Minibinder mutations against a PfkB-type hexose kinase

Target, a 1-phosphofructokinase family hexose kinase from Pseudomonadota: MSGAIHTVTANPALDQTVTLDALIPGSVHLARAATVNAGGKGVNVASCLADWGLPAHAHGLLGRDNCGPFEQLFAAKRITDRMLRVAGACRVNIKLADLASGDTTDVNLPGPETGEAELASLTAGLRDVGAGDLAVLAGSLPPGMPRDALARLCAQLKRQGAWVLMDSSGSPLQLGA

Starting design, a 76-residue minibinder: MIDWDKIIERVKRRIPRMNKEELRFQFEVLAFLFYPYGGRDDEFRELIKKVRRTKDKDELRSLLEDFIEEILEAIR

The two are predicted to dock like this:
Amino acid sequence: MSGAIHTVTANPALDQTVTLDALIPGSVHLARAATVNAGGKGVNVASCLADWGLPAHAHGLLGRDNCGPFEQLFAAKRITDRMLRVAGACRVNIKLADLASGDTTDVNLPGPETGEAELASLTAGLRDVGAGDLAVLAGSLPPGMPRDALARLCAQLKRQGAWVLMDSSGSPLQLGA
Amino acid sequence: MIDWDKIIERVKRRIPRMNKEELRFQFEVLAFLFYPYGGRDDEFRELIKKVRRTKDKDELRSLLEDFIEEILEAIR
């Protein structure tokens, strides 16, 4: 394979883990610790590829308000940052780690509002992906994105000659050229 | 060109330390890379279904080790 590997993450997430001595509903808590990690399935694939020494081009949408952790990840692992910045914040998945119970409670925030304009920008950003390239479309869509957005992107990449893998939420991975 | 020997060495070194979620994730990424070049689409789908439904960590590790041997035989 002489081409590049591309990932498309339309709805990346920040995974914010907050560690508590105990989670008591209705109470005010002072967290023992908090961490933030850049996430989203396609971003995780790009990160894994980079760890294996395979250059990756990360495409998708990043909310401008909180995209720093993604930029740090891409710089640290030499992932080519092809992500488009949009108004608002990336979705945040808050994970409350309760040390007393050993349980984790998840609170998932929504992603930024998007629409046809953001899909058009993604379409334009992928125009140079073609024969010899592998493209991985993975993860969910942010609010307002057309329901067929992943299908439209997949069709475009196939027309351009790329090998396309699609792993939408809850669906098996699919191969295509 | 994918350097499969390098990838396999890195994955195998990590296997004893991987939890179940990490085993599953890296298994799926290896499958992403392998099947465009040598597999059938239905074989890929069946492998991913099996990986996702395997609940036992030791069984999942064994499946990954078997898949790694399959990759090595295919690239020989």

The site comprised a helical stretch of the target from Lys41 to Trp52, strand residues including Leu134, Val136, Trp163 and Leu165, and the segment around Leu173 and Leu175. The binder laid helix 2 across this surface, flanked by helices 1 and 3. All structures and binding outcomes described here were computed, not measured.

1. F25Y/L33P/I48L made predicted binding far weaker. Binder Phe25 had rested on target Asn44, Val45 and Cys48, binder Leu33 on target Leu49, Trp52 and Leu54, and binder Ile48 on target Leu173. The candidate could not be placed reliably. Proline may have disrupted helix 2, although the three mutations were not separated.

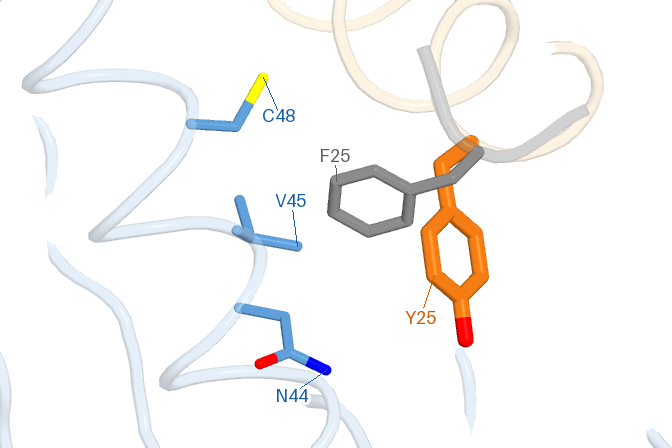
F25Y laid onto the earlier design's pose near target Asn44, Val45 and Cys48, with the old side chain gray, the new one orange and target residues blue. Each close-up shows one of several predicted models, with close polar atoms joined by dashes; some don't hold up in repeat predictions, and the text doesn't count them.

2. With R10I, the modelled interface improved. In helix 1, Arg10 had hydrogen-bonded to the backbone of target Asp51 and leaned on target Trp52. Isoleucine kept only the tryptophan contact, and binder Gln26 lost its own contact with that ring. A compact nonpolar side chain may suit the indole better than a charged one. The candidate became the best design so far.

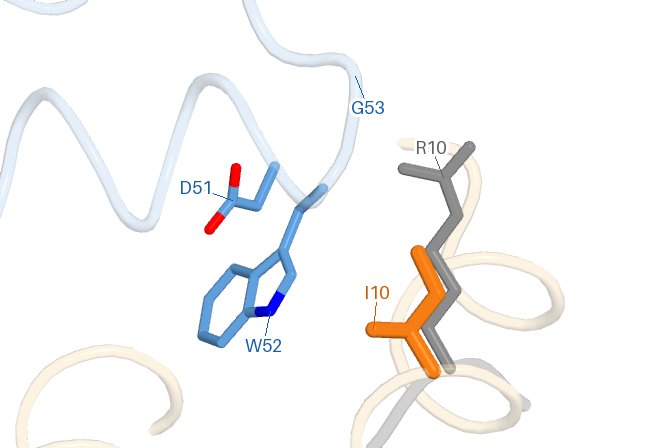
R10I beside target Asp51, Trp52 and Gly53.

3. I7V/V11I/F32M outperformed the best design so far in silico. The two helix 1 positions kept their target partners, Trp52 and Leu54 for Val7 and Trp52 for Ile11. Flexible Met32 retained phenylalanine's contacts with target Val136 and Leu165 and also reached Leu173. Binder Gln26 now lay against target Cys48 and Trp52, hydrogen-bonding to the latter. No single mutation could be credited, and all three were carried forward alongside R10I.

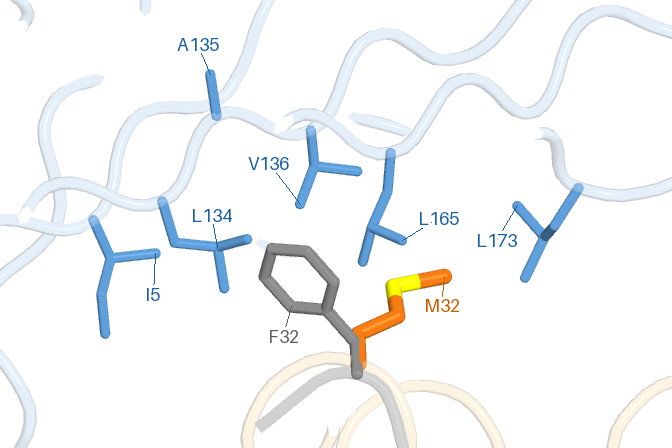
F32M among target Ile5, Leu134, Ala135, Val136, Leu165 and Leu173.

4. R52K was predicted to destabilize the complex. Binder Arg52, in helix 3, had formed a salt bridge with target Asp167 despite the nearby positive charge of target Lys41. Lysine made no lasting contact, suggesting that the bridge needed arginine's reach and broad guanidinium group as well as its charge. The mutation was dropped.

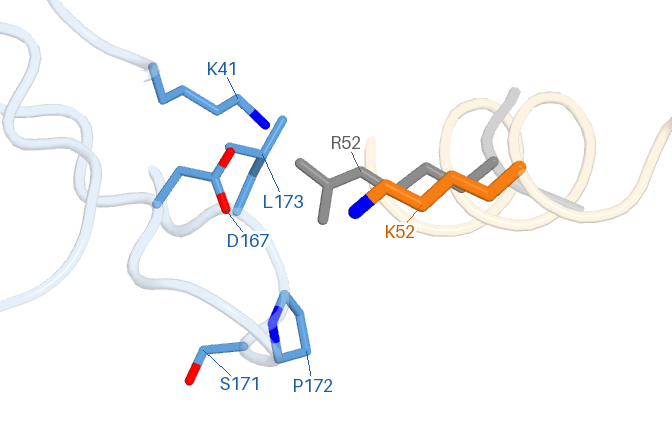
R52K near target Lys41, Asp167, Ser171, Pro172 and Leu173.

5. L33A/P36V/L47D left predicted binding about the same. Ala33 only grazed target Ile5, Leu49, Trp52 and Leu54, which leucine had covered. Binder position 36 exchanged target Trp163 for Gly3, Ala4, Ile5 and Leu134, while position 47 stayed off the interface. The new packing may have offset the loss, but the mutations were not kept.

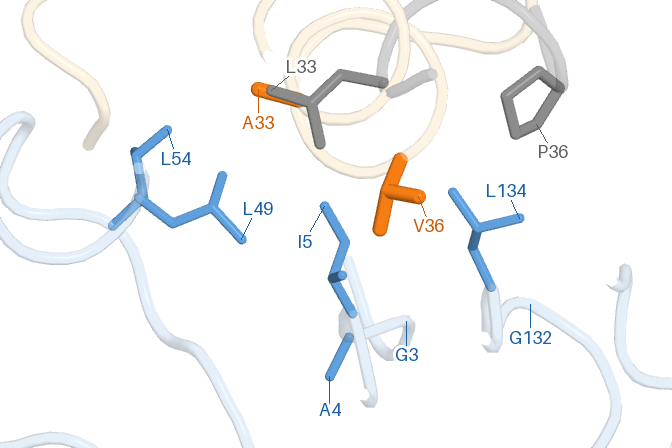
L33A and P36V with target Gly3, Ala4, Ile5, Leu49, Leu54, Gly132 and Leu134.

6. Under I11M/L30N/I48L, the modelled interface deteriorated sharply. Binder Ile11 and Leu30 had both pressed on target Trp52, and binder Ile48 on target Leu173. No dependable binding mode emerged. Polar asparagine beside the indole was a plausible cause, though the other mutations could have contributed.

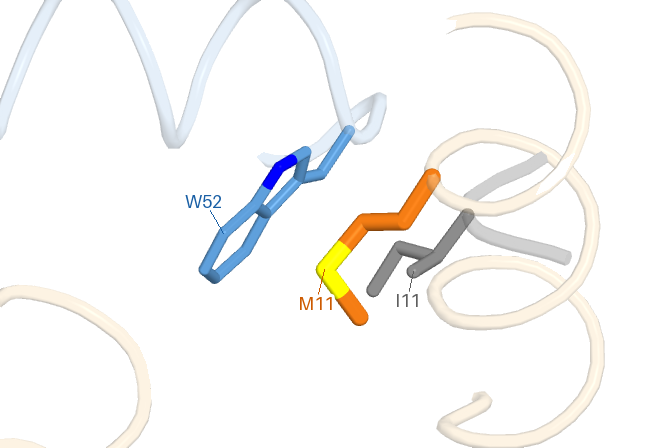
I11M next to target Trp52.

7. I75T made no appreciable difference in silico. Neither side chain at this helix 4 position held a contact with the target, which probably explained the tolerance. The best design so far kept its isoleucine.

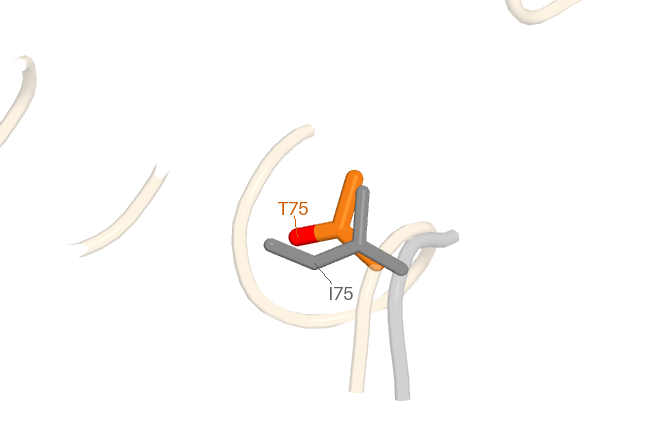
I75T, with no target residue close enough to be drawn.

8. Predicted binding was much weaker with L30G. Removing the leucine that lay against target Trp52 left the binder without a credible placement. Glycine offers no side chain for packing and also loosens helices, so either effect could have mattered. Together with the asparagine in candidate 6, this pointed to a need for a nonpolar, helix-forming residue.

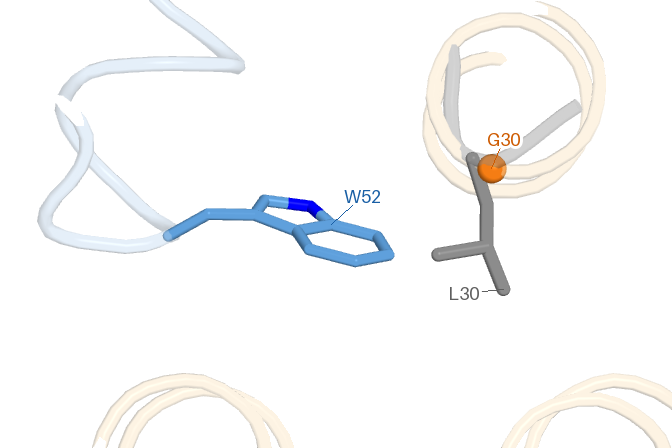
L30G next to target Trp52.

9. Q26R was predicted neither to stabilize nor to destabilize the complex. Arginine preserved glutamine's packing on target Cys48 and Trp52, but replaced the hydrogen bond to Trp52 with a salt bridge to target Asp51. Binder Leu33 also lost target Ile5. The exchange appeared roughly even and was not retained.

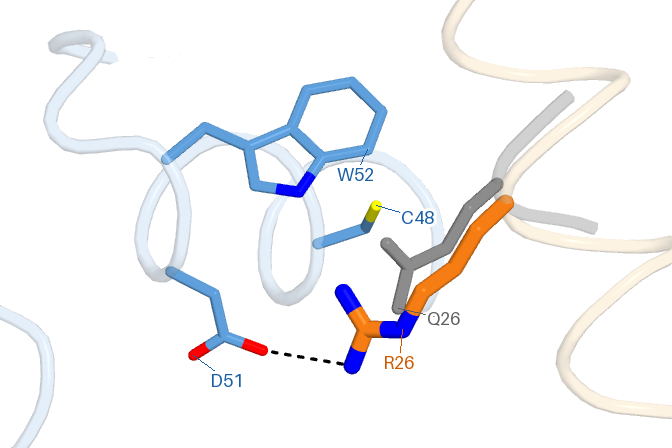
Q26R with target Cys48, Asp51 and Trp52.

10. M1D/Q26Y/D41A performed on a par with the best design so far in silico. At the binder's N-terminus, a backbone hydrogen bond to target Met1 replaced packing on it. Tyr26 still covered target Cys48 and Trp52, without the hydrogen bond, and binder Ala41 gave up the contact with target Leu175. None of the lost interactions seemed essential in this combination, which was set aside.

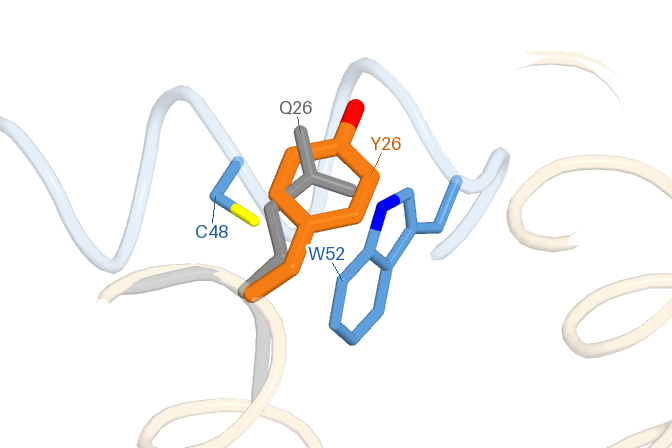
Q26Y against target Cys48 and Trp52.

11. F25M/Q26W/Y35K weakened predicted binding. Met25 kept target Asn44 and Cys48 but lost Lys41 and Val45, while Trp26 touched target Cys48, Asp51 and Trp52. Binder Tyr35 had sat on target Trp163, Leu165 and Leu175, whereas lysine merely brushed Pro172. The binder shifted, and its Glu28 lost a salt bridge to target Lys41. Giving up two aromatic rings may have cost more than the tryptophan supplied.

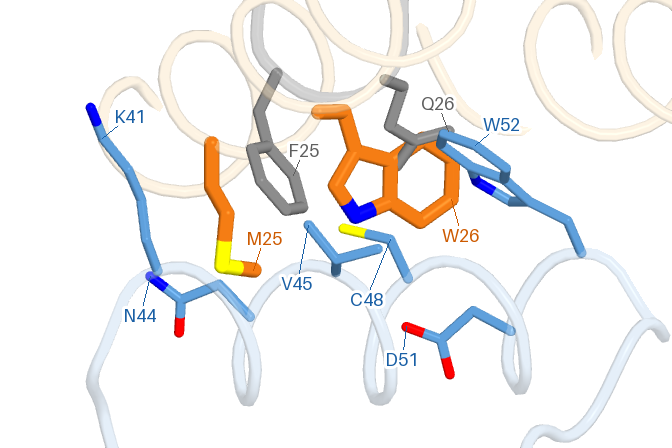
F25M and Q26W with target Lys41, Asn44, Val45, Cys48, Asp51 and Trp52.

12. V29Q/D41S/R45I underperformed by a wide margin in silico. Binder Val29 had nestled among target Val45, Cys48, Leu49 and Trp52; glutamine reached only Cys48 and Trp52, and the binder moved. In its helix 3, Ser41 and Ile45 made no stable target contacts. Since removing the Asp41 contact had been tolerated in candidate 10, a polar amide in the nonpolar pocket was the likelier problem, though this was not isolated.

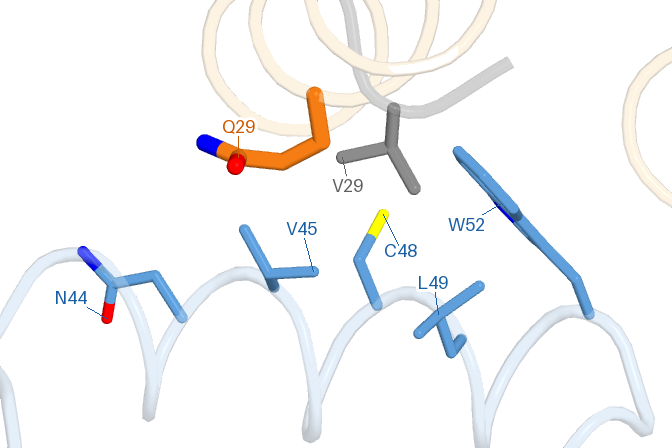
V29Q among target Asn44, Val45, Cys48, Leu49 and Trp52.

13. F25Y/E28Q/Y35D was predicted to destabilize the complex severely. The binder settled differently, with Tyr25 keeping only target Cys48 of phenylalanine's four partners. Neutral Gln28 lost the salt bridge to target Lys41, and Asp35 left the Trp163, Leu165 and Leu175 patch. Three sets of contacts along helix 2 eroded together, so their shares of the loss were unclear.

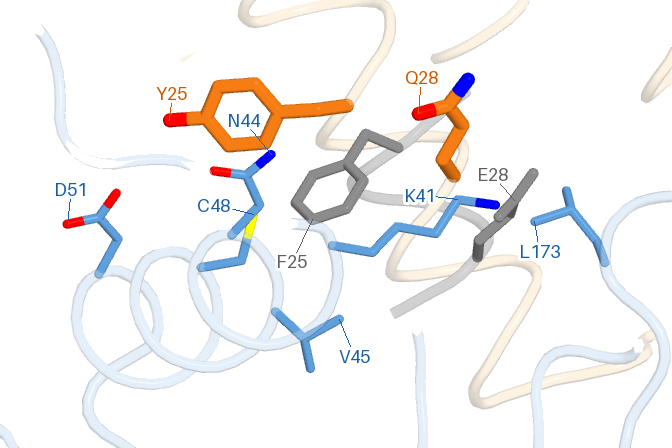
F25Y and E28Q with target Lys41, Asn44, Val45, Cys48, Asp51 and Leu173.

14. The modelled interface deteriorated with Y35G. Glycine made none of tyrosine's contacts with target Trp163, Leu165 and Leu175. The binder also slid, drawing its Gln26 away from target Cys48 and Trp52. This single mutation suggested that the ring helped hold helix 2 in position, consistent with the shifts seen with lysine and aspartate.

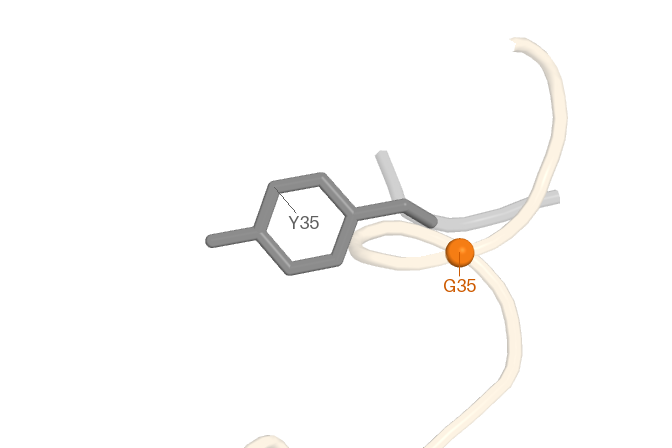
Y35G with the old binder laid onto the new pose and no target residue close enough to be drawn.

15. R14K/V29F/Y35I gave far weaker predicted binding. Binder Lys14 formed a salt bridge with target Asp51, which arginine had hardly touched, and Phe29 retained all four of valine's partners. Ile35, however, only skimmed target Leu173, and the binder was displaced. The larger residue at 29 may have crowded its pocket, and a branched aliphatic chain at 35 apparently could not stand in for the ring.

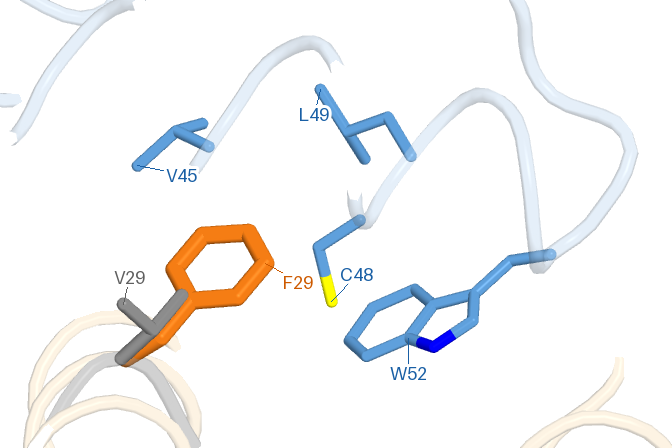
V29F with the old binder laid onto the new pose, beside target Val45, Cys48, Leu49 and Trp52.

16. I11W/P36V/R45F fell far short of the best design so far in silico. Binder Trp11 still met target Trp52, Val36 moved from target Trp163 to Leu134 and Leu175, and Phe45 packed on target Leu173, Gln174 and Leu175, which arginine had only grazed. Meanwhile binder Gln26 lost target Trp52, and Val7 lost target Leu54. Crowding around the target tryptophan was possible, but the contacts did not fully explain so large a decline.

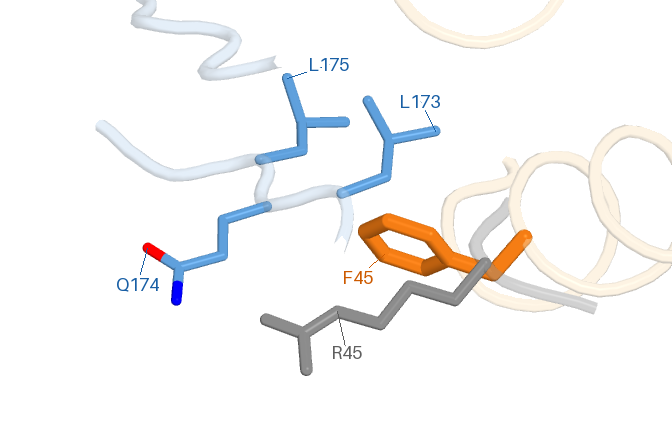
R45F against target Leu173, Gln174 and Leu175.

The best design overall was candidate 3, carrying I7V/R10I/V11I/F32M. Its predicted binding was far stronger than that of the starting design, and its interface was modelled with confidence.

Final sequence: MIDWDKVIEIIKRRIPRMNKEELRFQFEVLAMLFYPYGGRDDEFRELIKKVRRTKDKDELRSLLEDFIEEILEAIR

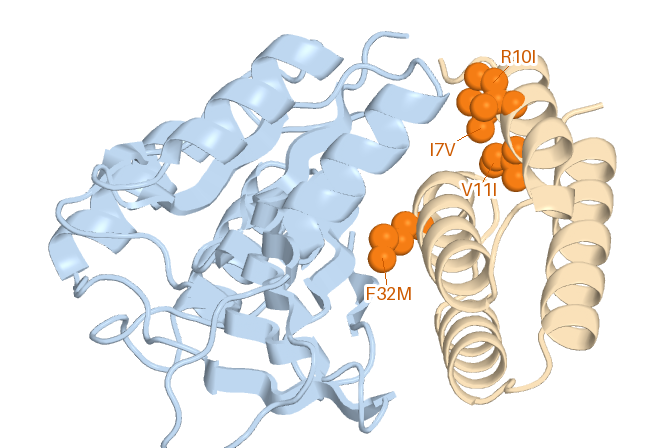
The final complex, with the target pale blue, the binder pale orange and side chains that differ from the start as orange spheres.

For this target, the predictions favored surrounding its Trp52 with aliphatic side chains, supplied by binder Val7, Ile10, Ile11, Val29, Leu30 and Leu33. Single mutations supported isoleucine at 10 and leucine at 30 most directly. The target's second nonpolar patch, around Trp163, Leu165, Leu173 and Leu175, was best served by an aromatic ring at binder position 35, accompanied by Met32, Pro36, Phe44 and Ile48. Binder Phe25 covered the target helix from Lys41 to Cys48. Two salt bridges completed the modelled interface, binder Arg52 to target Asp167 and binder Glu28 to target Lys41, with only the first tested alone. Binder position 26 accepted glutamine, arginine or tyrosine, and position 75 tolerated threonine.

The predictions argued against glycine at binder positions 30 and 35 and lysine at 52. Less certainly, because the mutations came in groups, they disfavored proline at 33, polar residues at 29 or 30, larger residues at 11 or 29, and replacing Phe25. Extra contacts at the edge of the site brought no predicted gain when packing around the target's Trp52 was lost.